User: A lone tryptophan sits among the cysteines, glycines and other residues of a binding site on a YkgJ family cysteine cluster protein from Desulfovibrionales. I have a 63-residue minibinder for that site.

Target: MSKAFECQMCGHCCQGEGGIIMTAKDRNRLADHLGISEQELIEKHSETVNGKIRLQSREDGFCVFFNEGCGVHPGRPDICRAWPFFRGNLIDEMSWEMIQEYCPGVNKEAGHAKFVEEGKEYIRAEGLRQHDPDVAPNALITDED

Starting binder: QSLKEELRQYAKSLPILFGIQVDEDDLEAAYRQAQRILEDGSYSPMVRSGARHIVRLWEKINQ

Structure prediction before any mutation:
Amino acid sequence: MSKAFECQMCGHCCQGEGGIIMTAKDRNRLADHLGISEQELIEKHSETVNGKIRLQSREDGFCVFFNEGCGVHPGRPDICRAWPFFRGNLIDEMSWEMIQEYCPGVNKEAGHAKFVEEGKEYIRAEGLRQHDPDVAPNALITDED
Amino acid sequence: QSLKEELRQYAKSLPILFGIQVDEDDLEAAYRQAQRILEDGSYSPMVRSGARHIVRLWEKINQ
Repeated sequence: MSKAFECQMCGHCCQGEGGIIMTAKDRNRLADHLGISEQELIEKHSETVNGKIRLQSREDGFCVFFNEGCGVHPGRPDICRAWPFFRGNLIDEMSWEMIQEYCPGVNKEAGHAKFVEEGKEYIRAEGLRQHDPDVAPNALITDED
Repeated sequence: QSLKEELRQYAKSLPILFGIQVDEDDLEAAYRQAQRILEDGSYSPMVRSGARHIVRLWEKINQ
């Protein structure tokens, strides 16, 4: 049975403006994966933007950790782990169709219904589900229907 | 939750997740900025995905 998504390590999602804002949890997890302190992660691989810590991008536009794919894949920040299963892509079929242009890992032939079914289960099983729009970005809130 | 509230809440995701400022208090302004993000080829796919959905919500509200 075909899976709705499987990362192809192409790096497209790591390229372009809009770096990844890391939470404290994200920094702890990524620093632990890298074998460095959170202070070193902040000082050497991050920037501060309006009081938030964002991963640096290289001059070529890729995430600082891109190396023939995501070089820190097991320690990725939660937003990177949740991609492509953002709320908009789950609730709107046309949004799902459009991300296929950016992400070769999205299996068009599985269809949107399969994408939603597997995406909601993945977000739940991985502990990525958010429930309260007052404390979490809406893009990470999935309905339990 | 109404489509307008959904759009307002979804627009807030861009500054929180990516540091991309969007005017969540003026829904038409948010829509126009999302359009500019999509027209500009320099934004990441994750940011463009968010902008695309903002446009989709605006279109549903105004159809």

How do the two fit together?

Reply: All structures and binding effects here are computed predictions, with no experimental measurement behind them. The tryptophan is the target's W83, and M46 and S49 on binder helix 3 lie against it. Farther along that helix, H53 meets the target's G88, I91 and D92, while R56 and K60 form salt bridges with D92. Binder helix 1 runs past the target's R87 and the stretch from P137 to A139, and the loop before helix 3 makes backbone hydrogen bonds with the target's E17. The starting binder is the first template, meaning the best design so far, on which each mutant is built.

User: What does S13D do in binder helix 1?

Reply: S13D is predicted to be neutral. The serine hydrogen-bonds to the backbone of the target's N138 and A139. Aspartate keeps those bonds and adds close contact with P137 and N138, and binder K12 gains a hydrogen bond to the backbone of target P133. However, binder Y10 loses contact with the target's R87 and A139, as does binder F18 with I79. The gains and losses may cancel, and the template is unchanged.

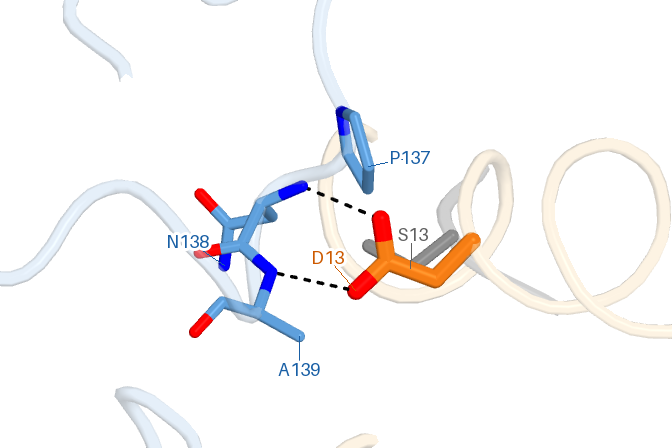
S13D is shown with the old side chain in gray, the new one in orange, and target P137, N138 and A139 in blue. Throughout, dashed lines are the polar contacts of just the one model drawn; the discussion ignores those that don't recur across predictions.

User: And Y43H, in the binder's loop?

Reply: Computed binding stays about level. Either ring rests against the target's E17, so the smaller one seems to do the same job. The mutant also brings binder D40 near E17, pairing like charges at no evident net cost. The template keeps Y43.

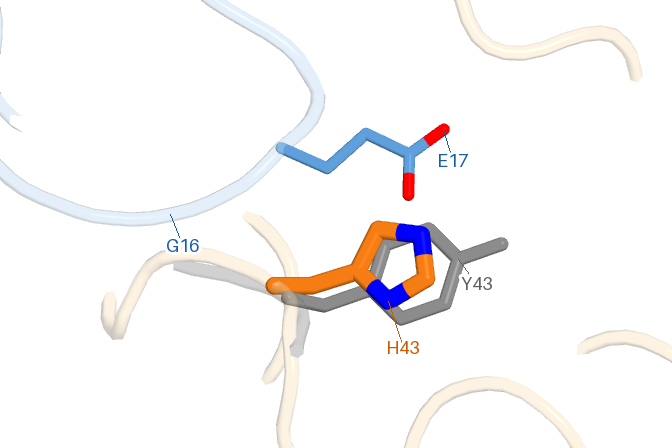
Y43H is shown beside target G16 and E17.

User: What happens with Y10K?

Reply: This mutant is predicted to bind far more weakly. The tyrosine on helix 1 lies against the target's R87, G88, N138 and A139 and hydrogen-bonds to the G88 backbone, bridging two segments of the target. With lysine, the binder cannot be placed reliably, so its new contacts are unknown. Plausibly a flexible chain cannot replace the broad ring, and its positive charge is unwelcome near R87. Y10 stays.

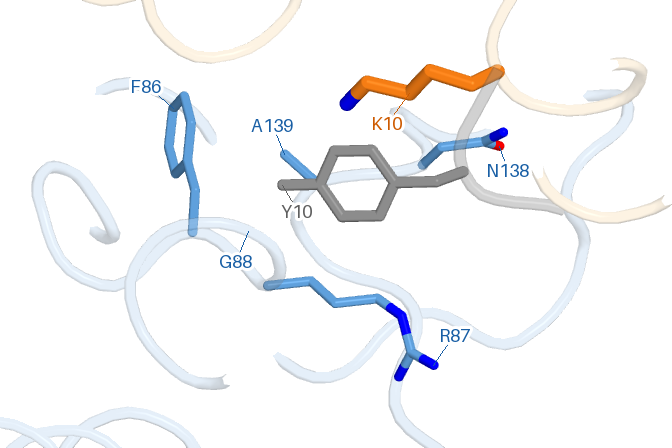
Y10K is shown among target R87, G88, N138 and A139.

User: How about its neighbor, Q9T?

Reply: Predicted affinity is essentially unchanged. Glutamine touches the target's N138, and threonine keeps that contact while adding a hydrogen bond to it. A new hydrogen bond often just replaces one to water, which may be why it brings no advantage here. The template retains Q9.

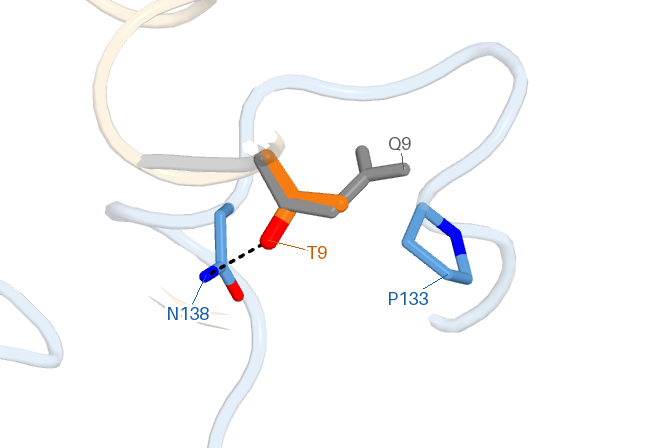
Q9T appears with target P133 and N138.

User: What does H53Y do on helix 3?

Reply: Computed binding goes up. Histidine sits against the target's G88, I91 and D92 and hydrogen-bonds to S95. Tyrosine keeps the same neighbors apart from losing the S95 bond, so the contacts alone do not explain the gain. Its larger ring may cover this patch better, since glycine leaves the target backbone exposed. The H53Y mutant becomes the template.

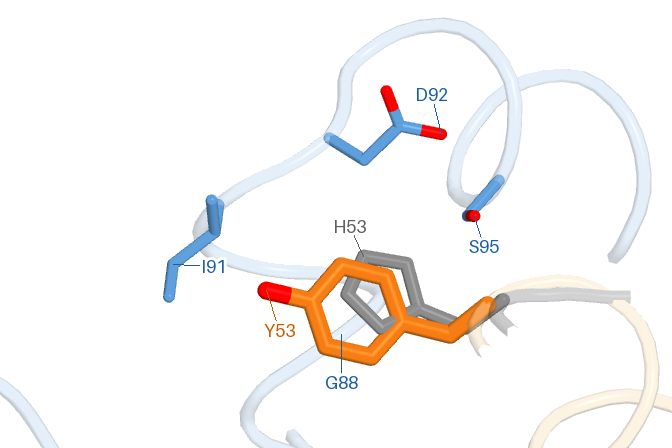
H53Y is shown with target G88, I91, D92 and S95.

User: What if that ring becomes phenylalanine, Y53F?

Reply: Y53F is computed to be unfavorable. Both rings contact the target's G88, I91 and D92, and binder E6 even gains a hydrogen bond to target N138. The side chains differ only by a hydroxyl, which suggests that it matters, perhaps by suiting the polar surroundings of D92, but no specific partner for it is apparent. The template keeps Y53.

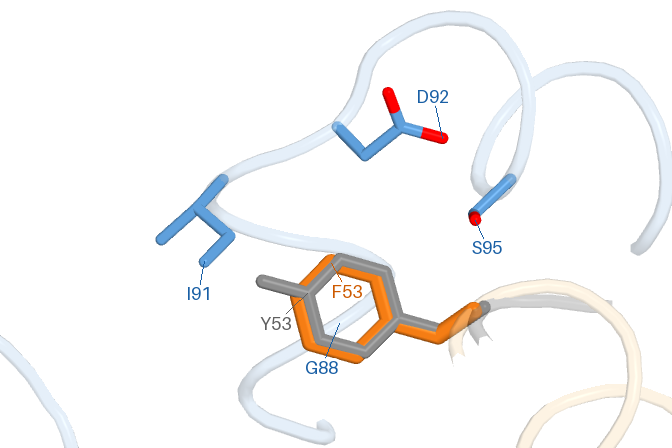
Y53F is drawn next to target G88, I91, D92 and S95.

User: Back on helix 1, what about K12V?

Reply: It is predicted to be neutral. The lysine only grazes the target's P133, and valine makes no lasting contact with the target. There seems to be little to lose at this position in the current template, and K12 remains.

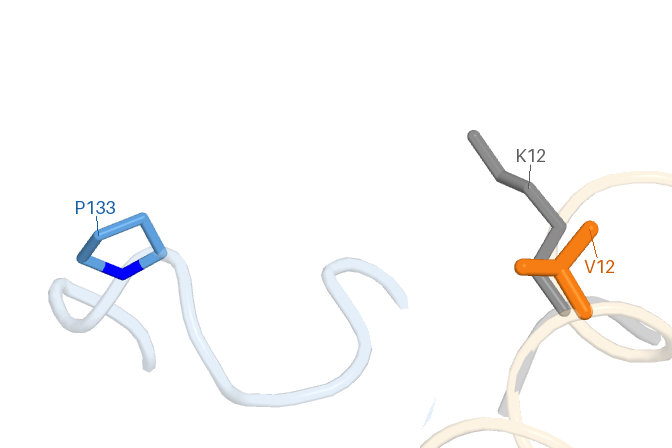
K12V is shown near target P133.

User: And I16R, a turn farther along?

Reply: The mutant is predicted to bind about as tightly as the template. Isoleucine rests on the target's P137, whereas arginine brushes I21, K52 and the stretch from P133 to P137 without settling anywhere. Diffuse contact apparently makes up for the lost hydrophobic one and no more, so the substitution is not carried forward.

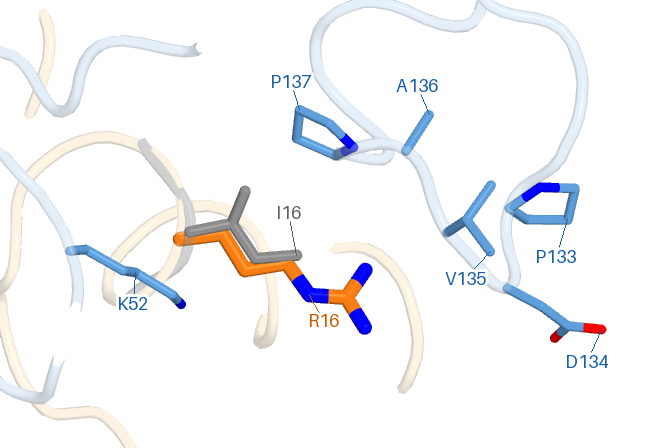
I16R appears with target K52 and the segment from P133 to P137.

User: What does R48M do on helix 3?

Reply: Computed binding hardly moves. Arginine and methionine both lie against the target's Y102, which suggests that a long side chain is enough there and the charge is dispensable. The template keeps R48.

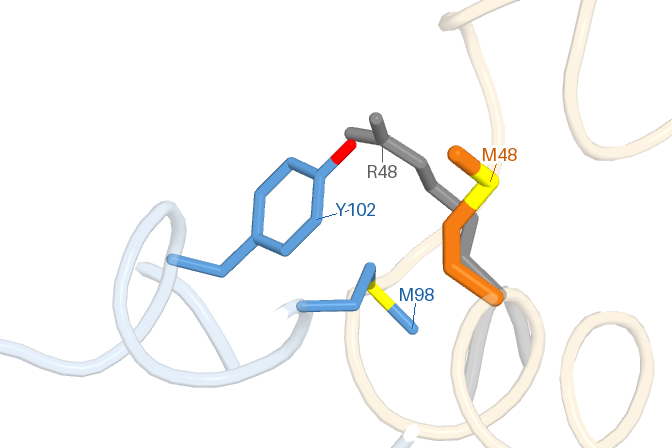
R48M is shown with target M98 and Y102.

User: What does S13D do now that the template carries Y53?

Reply: Here it is predicted to be beneficial. Aspartate again keeps serine's hydrogen bonds to the backbone of target N138 and A139 and adds contact with P137 and N138. A carboxylate is generally a good acceptor for backbone NH groups. Binder Q9 trades its close contact with N138 for hydrogen bonds to the target's D134 and N138, and binder K12 bonds to the P133 backbone, although binder I16 slips off P137.

This time binder Y10 and F18 lose no contacts, which may explain why the same substitution fares differently. The template now carries S13D+H53Y.

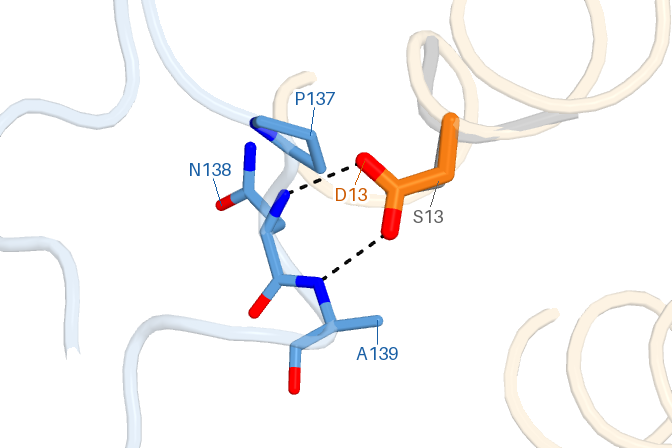
S13D is drawn beside target P137, N138 and A139.

User: How does K12R fare on this template?

Reply: Predicted affinity stays about the same. The lysine now hydrogen-bonds to the backbone of target P133 and forms a salt bridge with D134. Arginine instead bonds to the backbone of both and leans on D134, while binder Q9 loses its bond to D134. This looks like an even exchange of polar contacts, and K12 stays.

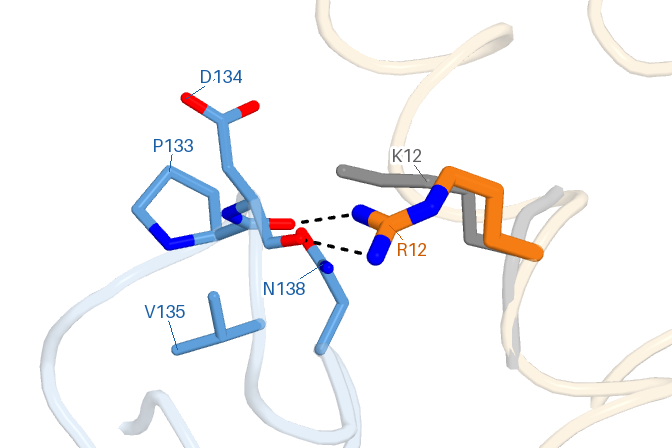
K12R is shown with target P133, D134, V135 and N138.

User: And I16R in this background?

Reply: It is again predicted to be neutral. Isoleucine now only skims the target's I21, K52 and P137. Arginine lies along A136 and P137 and hydrogen-bonds to the backbone of P133 and A136, but binder K12 loses its own bond to P133. The two basic side chains may compete for the same stretch of backbone. The template keeps I16.

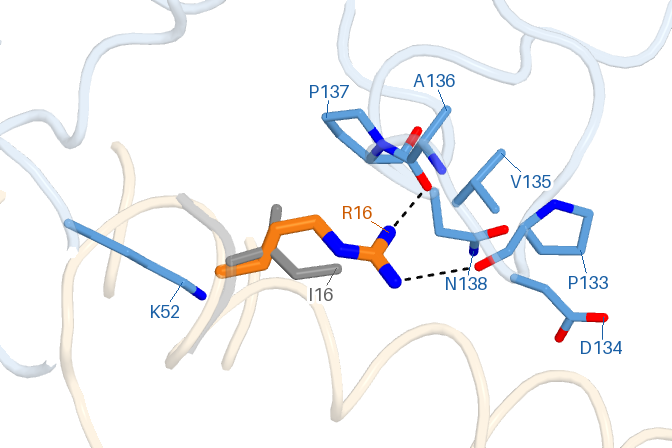
I16R is drawn with target K52 and the segment from P133 to N138.

User: What about a hydrophobic residue at binder position 13, D13I?

Reply: Predicted affinity decreases. Isoleucine touches the target's A139 but gives up aspartate's contact with P137 and N138 and its hydrogen bonds to the N138 and A139 backbone. Binder Q9 also lets go of the target's P133, D134 and N138, though binder I16 regains P137. The exposed backbone appears to need a polar partner, and D13 stays.

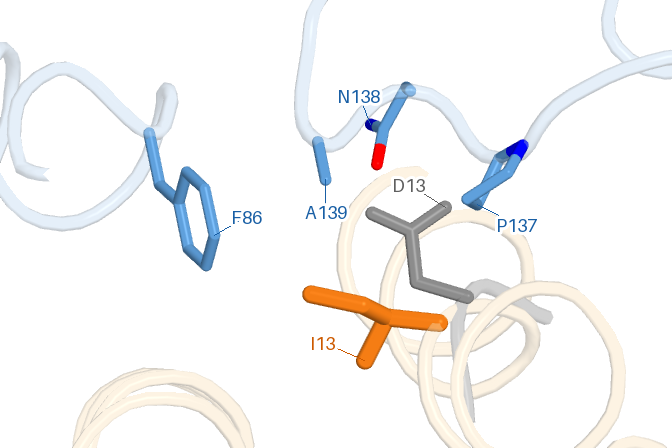
D13I appears among target F86, P137, N138 and A139.

User: What does Y53F do with D13 in place?

Reply: Computed binding goes down sharply. Phenylalanine still meets the target's G88, I91 and D92, so the visible changes lie elsewhere. Binder Y10 loses its hydrogen bond to the G88 backbone and its contact with A139, and binder Q9 loses its bond to D134. New interactions of binder D13 with the target's K52 and N138, and of binder I16 with I21, do not compensate. Removing the hydroxyl may shift how the whole binder sits, although the local contacts do not show how. Y53 is retained.

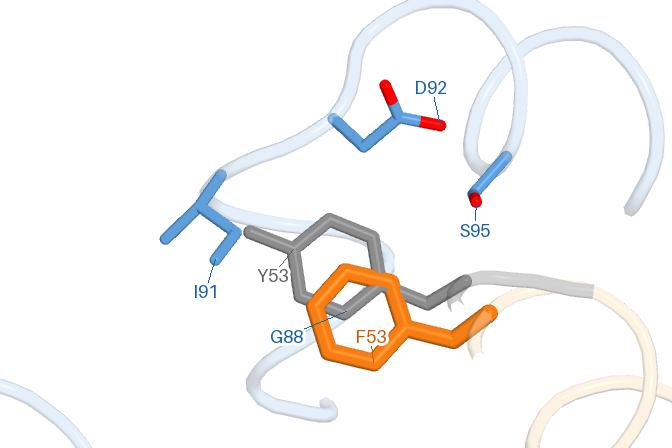
Y53F is shown alongside target G88, I91, D92 and S95.

User: And D13P?

Reply: D13P is predicted to be strongly deleterious. Proline touches the target's N138 but makes none of aspartate's hydrogen bonds. Binder Q9 loses its bond to target D134, and binder Y10 loses its G88 bond and A139 contact. Binder I16, L17 and M46 pick up contacts with the target's K52, I21 and I79, respectively. Proline lacks a backbone NH and probably distorts helix 1, which could add to the cost seen with isoleucine. The template is unchanged.

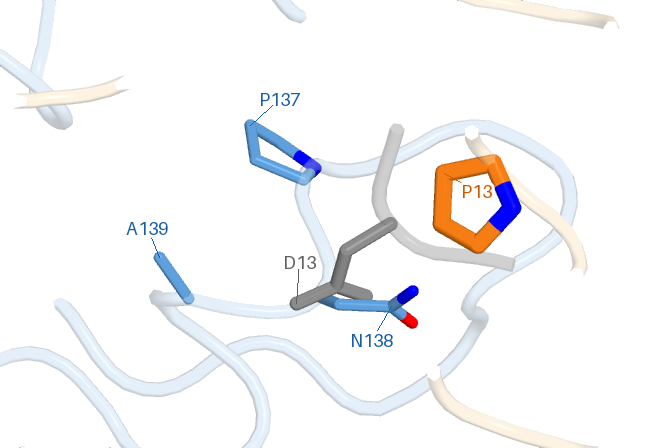
D13P is shown with target P137, N138 and A139.

User: What does M46L do, next to the target's tryptophan?

Reply: The mutant is predicted to bind more weakly. Methionine reaches into a pocket formed by the target's C13, C80, W83 and F86. Leucine keeps the other contacts but no longer reaches C80. Both are hydrophobic, so the likely difference is shape, with the longer, unbranched methionine fitting deeper. M46 stays.

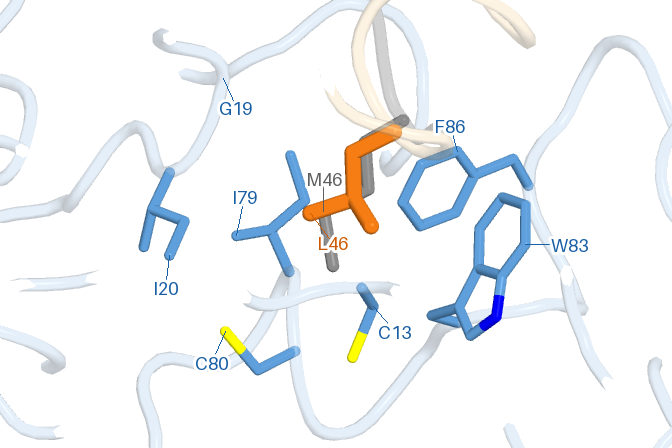
M46L is drawn with target residues including C13, C80, W83 and F86.

User: How about R52F on the same helix?

Reply: R52F is computed to be favorable. In the template, arginine lies against the target's S95 and M98. Phenylalanine keeps both contacts and adds M94. Aromatic rings pair well with methionine, so this patch probably suits a ring better than a charged group. The substitution joins the template.

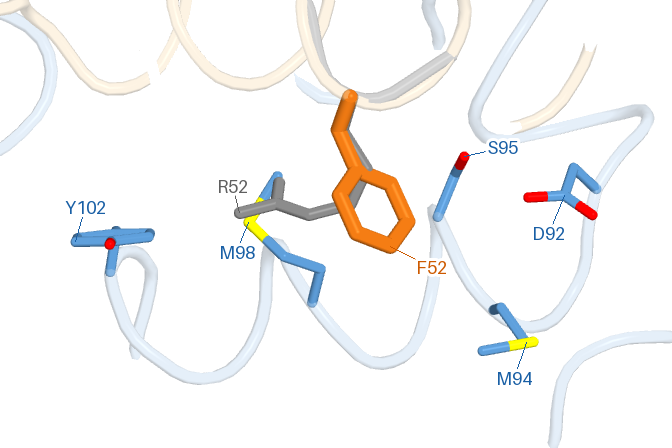
R52F is shown with target residues including M94, S95 and M98.

User: Which design is best overall?

Reply: It is S13D+R52F+H53Y, which is predicted to bind far more tightly than the starting binder and has a confidently modelled interface.

Final binder: QSLKEELRQYAKDLPILFGIQVDEDDLEAAYRQAQRILEDGSYSPMVRSGAFYIVRLWEKINQ

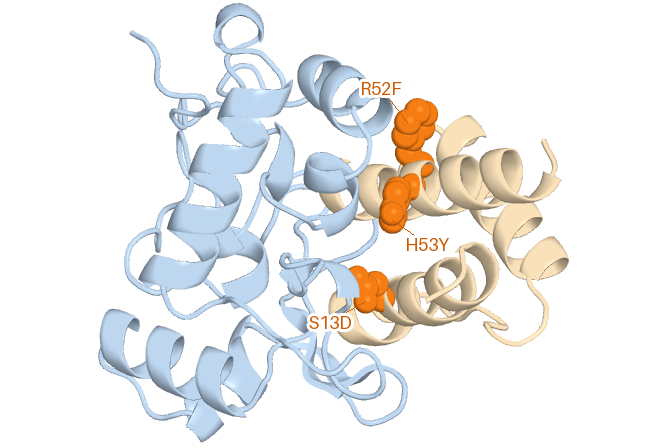
The whole final complex is shown with the target in pale blue, the binder in pale orange, and the side chains that differ from the start as orange spheres.

User: So what does this target want from a binder?

Reply: On binder helix 1, the predictions favor tyrosine at position 10, bridging the target's R87 and G88 to N138 and A139. They also favor a small hydrogen-bond acceptor at 13 facing the target backbone, with aspartate ahead of serine once Y53 is present. On helix 3, they favor methionine at 46 in the target's W83 pocket, phenylalanine at 52 against M94 and M98, and tyrosine at 53 over G88 and I91. The salt bridges to the target's R87 and D92 and the backbone bonds to E17 and I21 persist, though no mutant tests them directly.

Binder positions 9, 12, 16, 43 and 48 tolerate the substitutions tried, and extra hydrogen bonds there bring no computed gain. The predictions argue against lysine at 10, isoleucine or proline at 13, leucine at 46, and removing the hydroxyl at 53.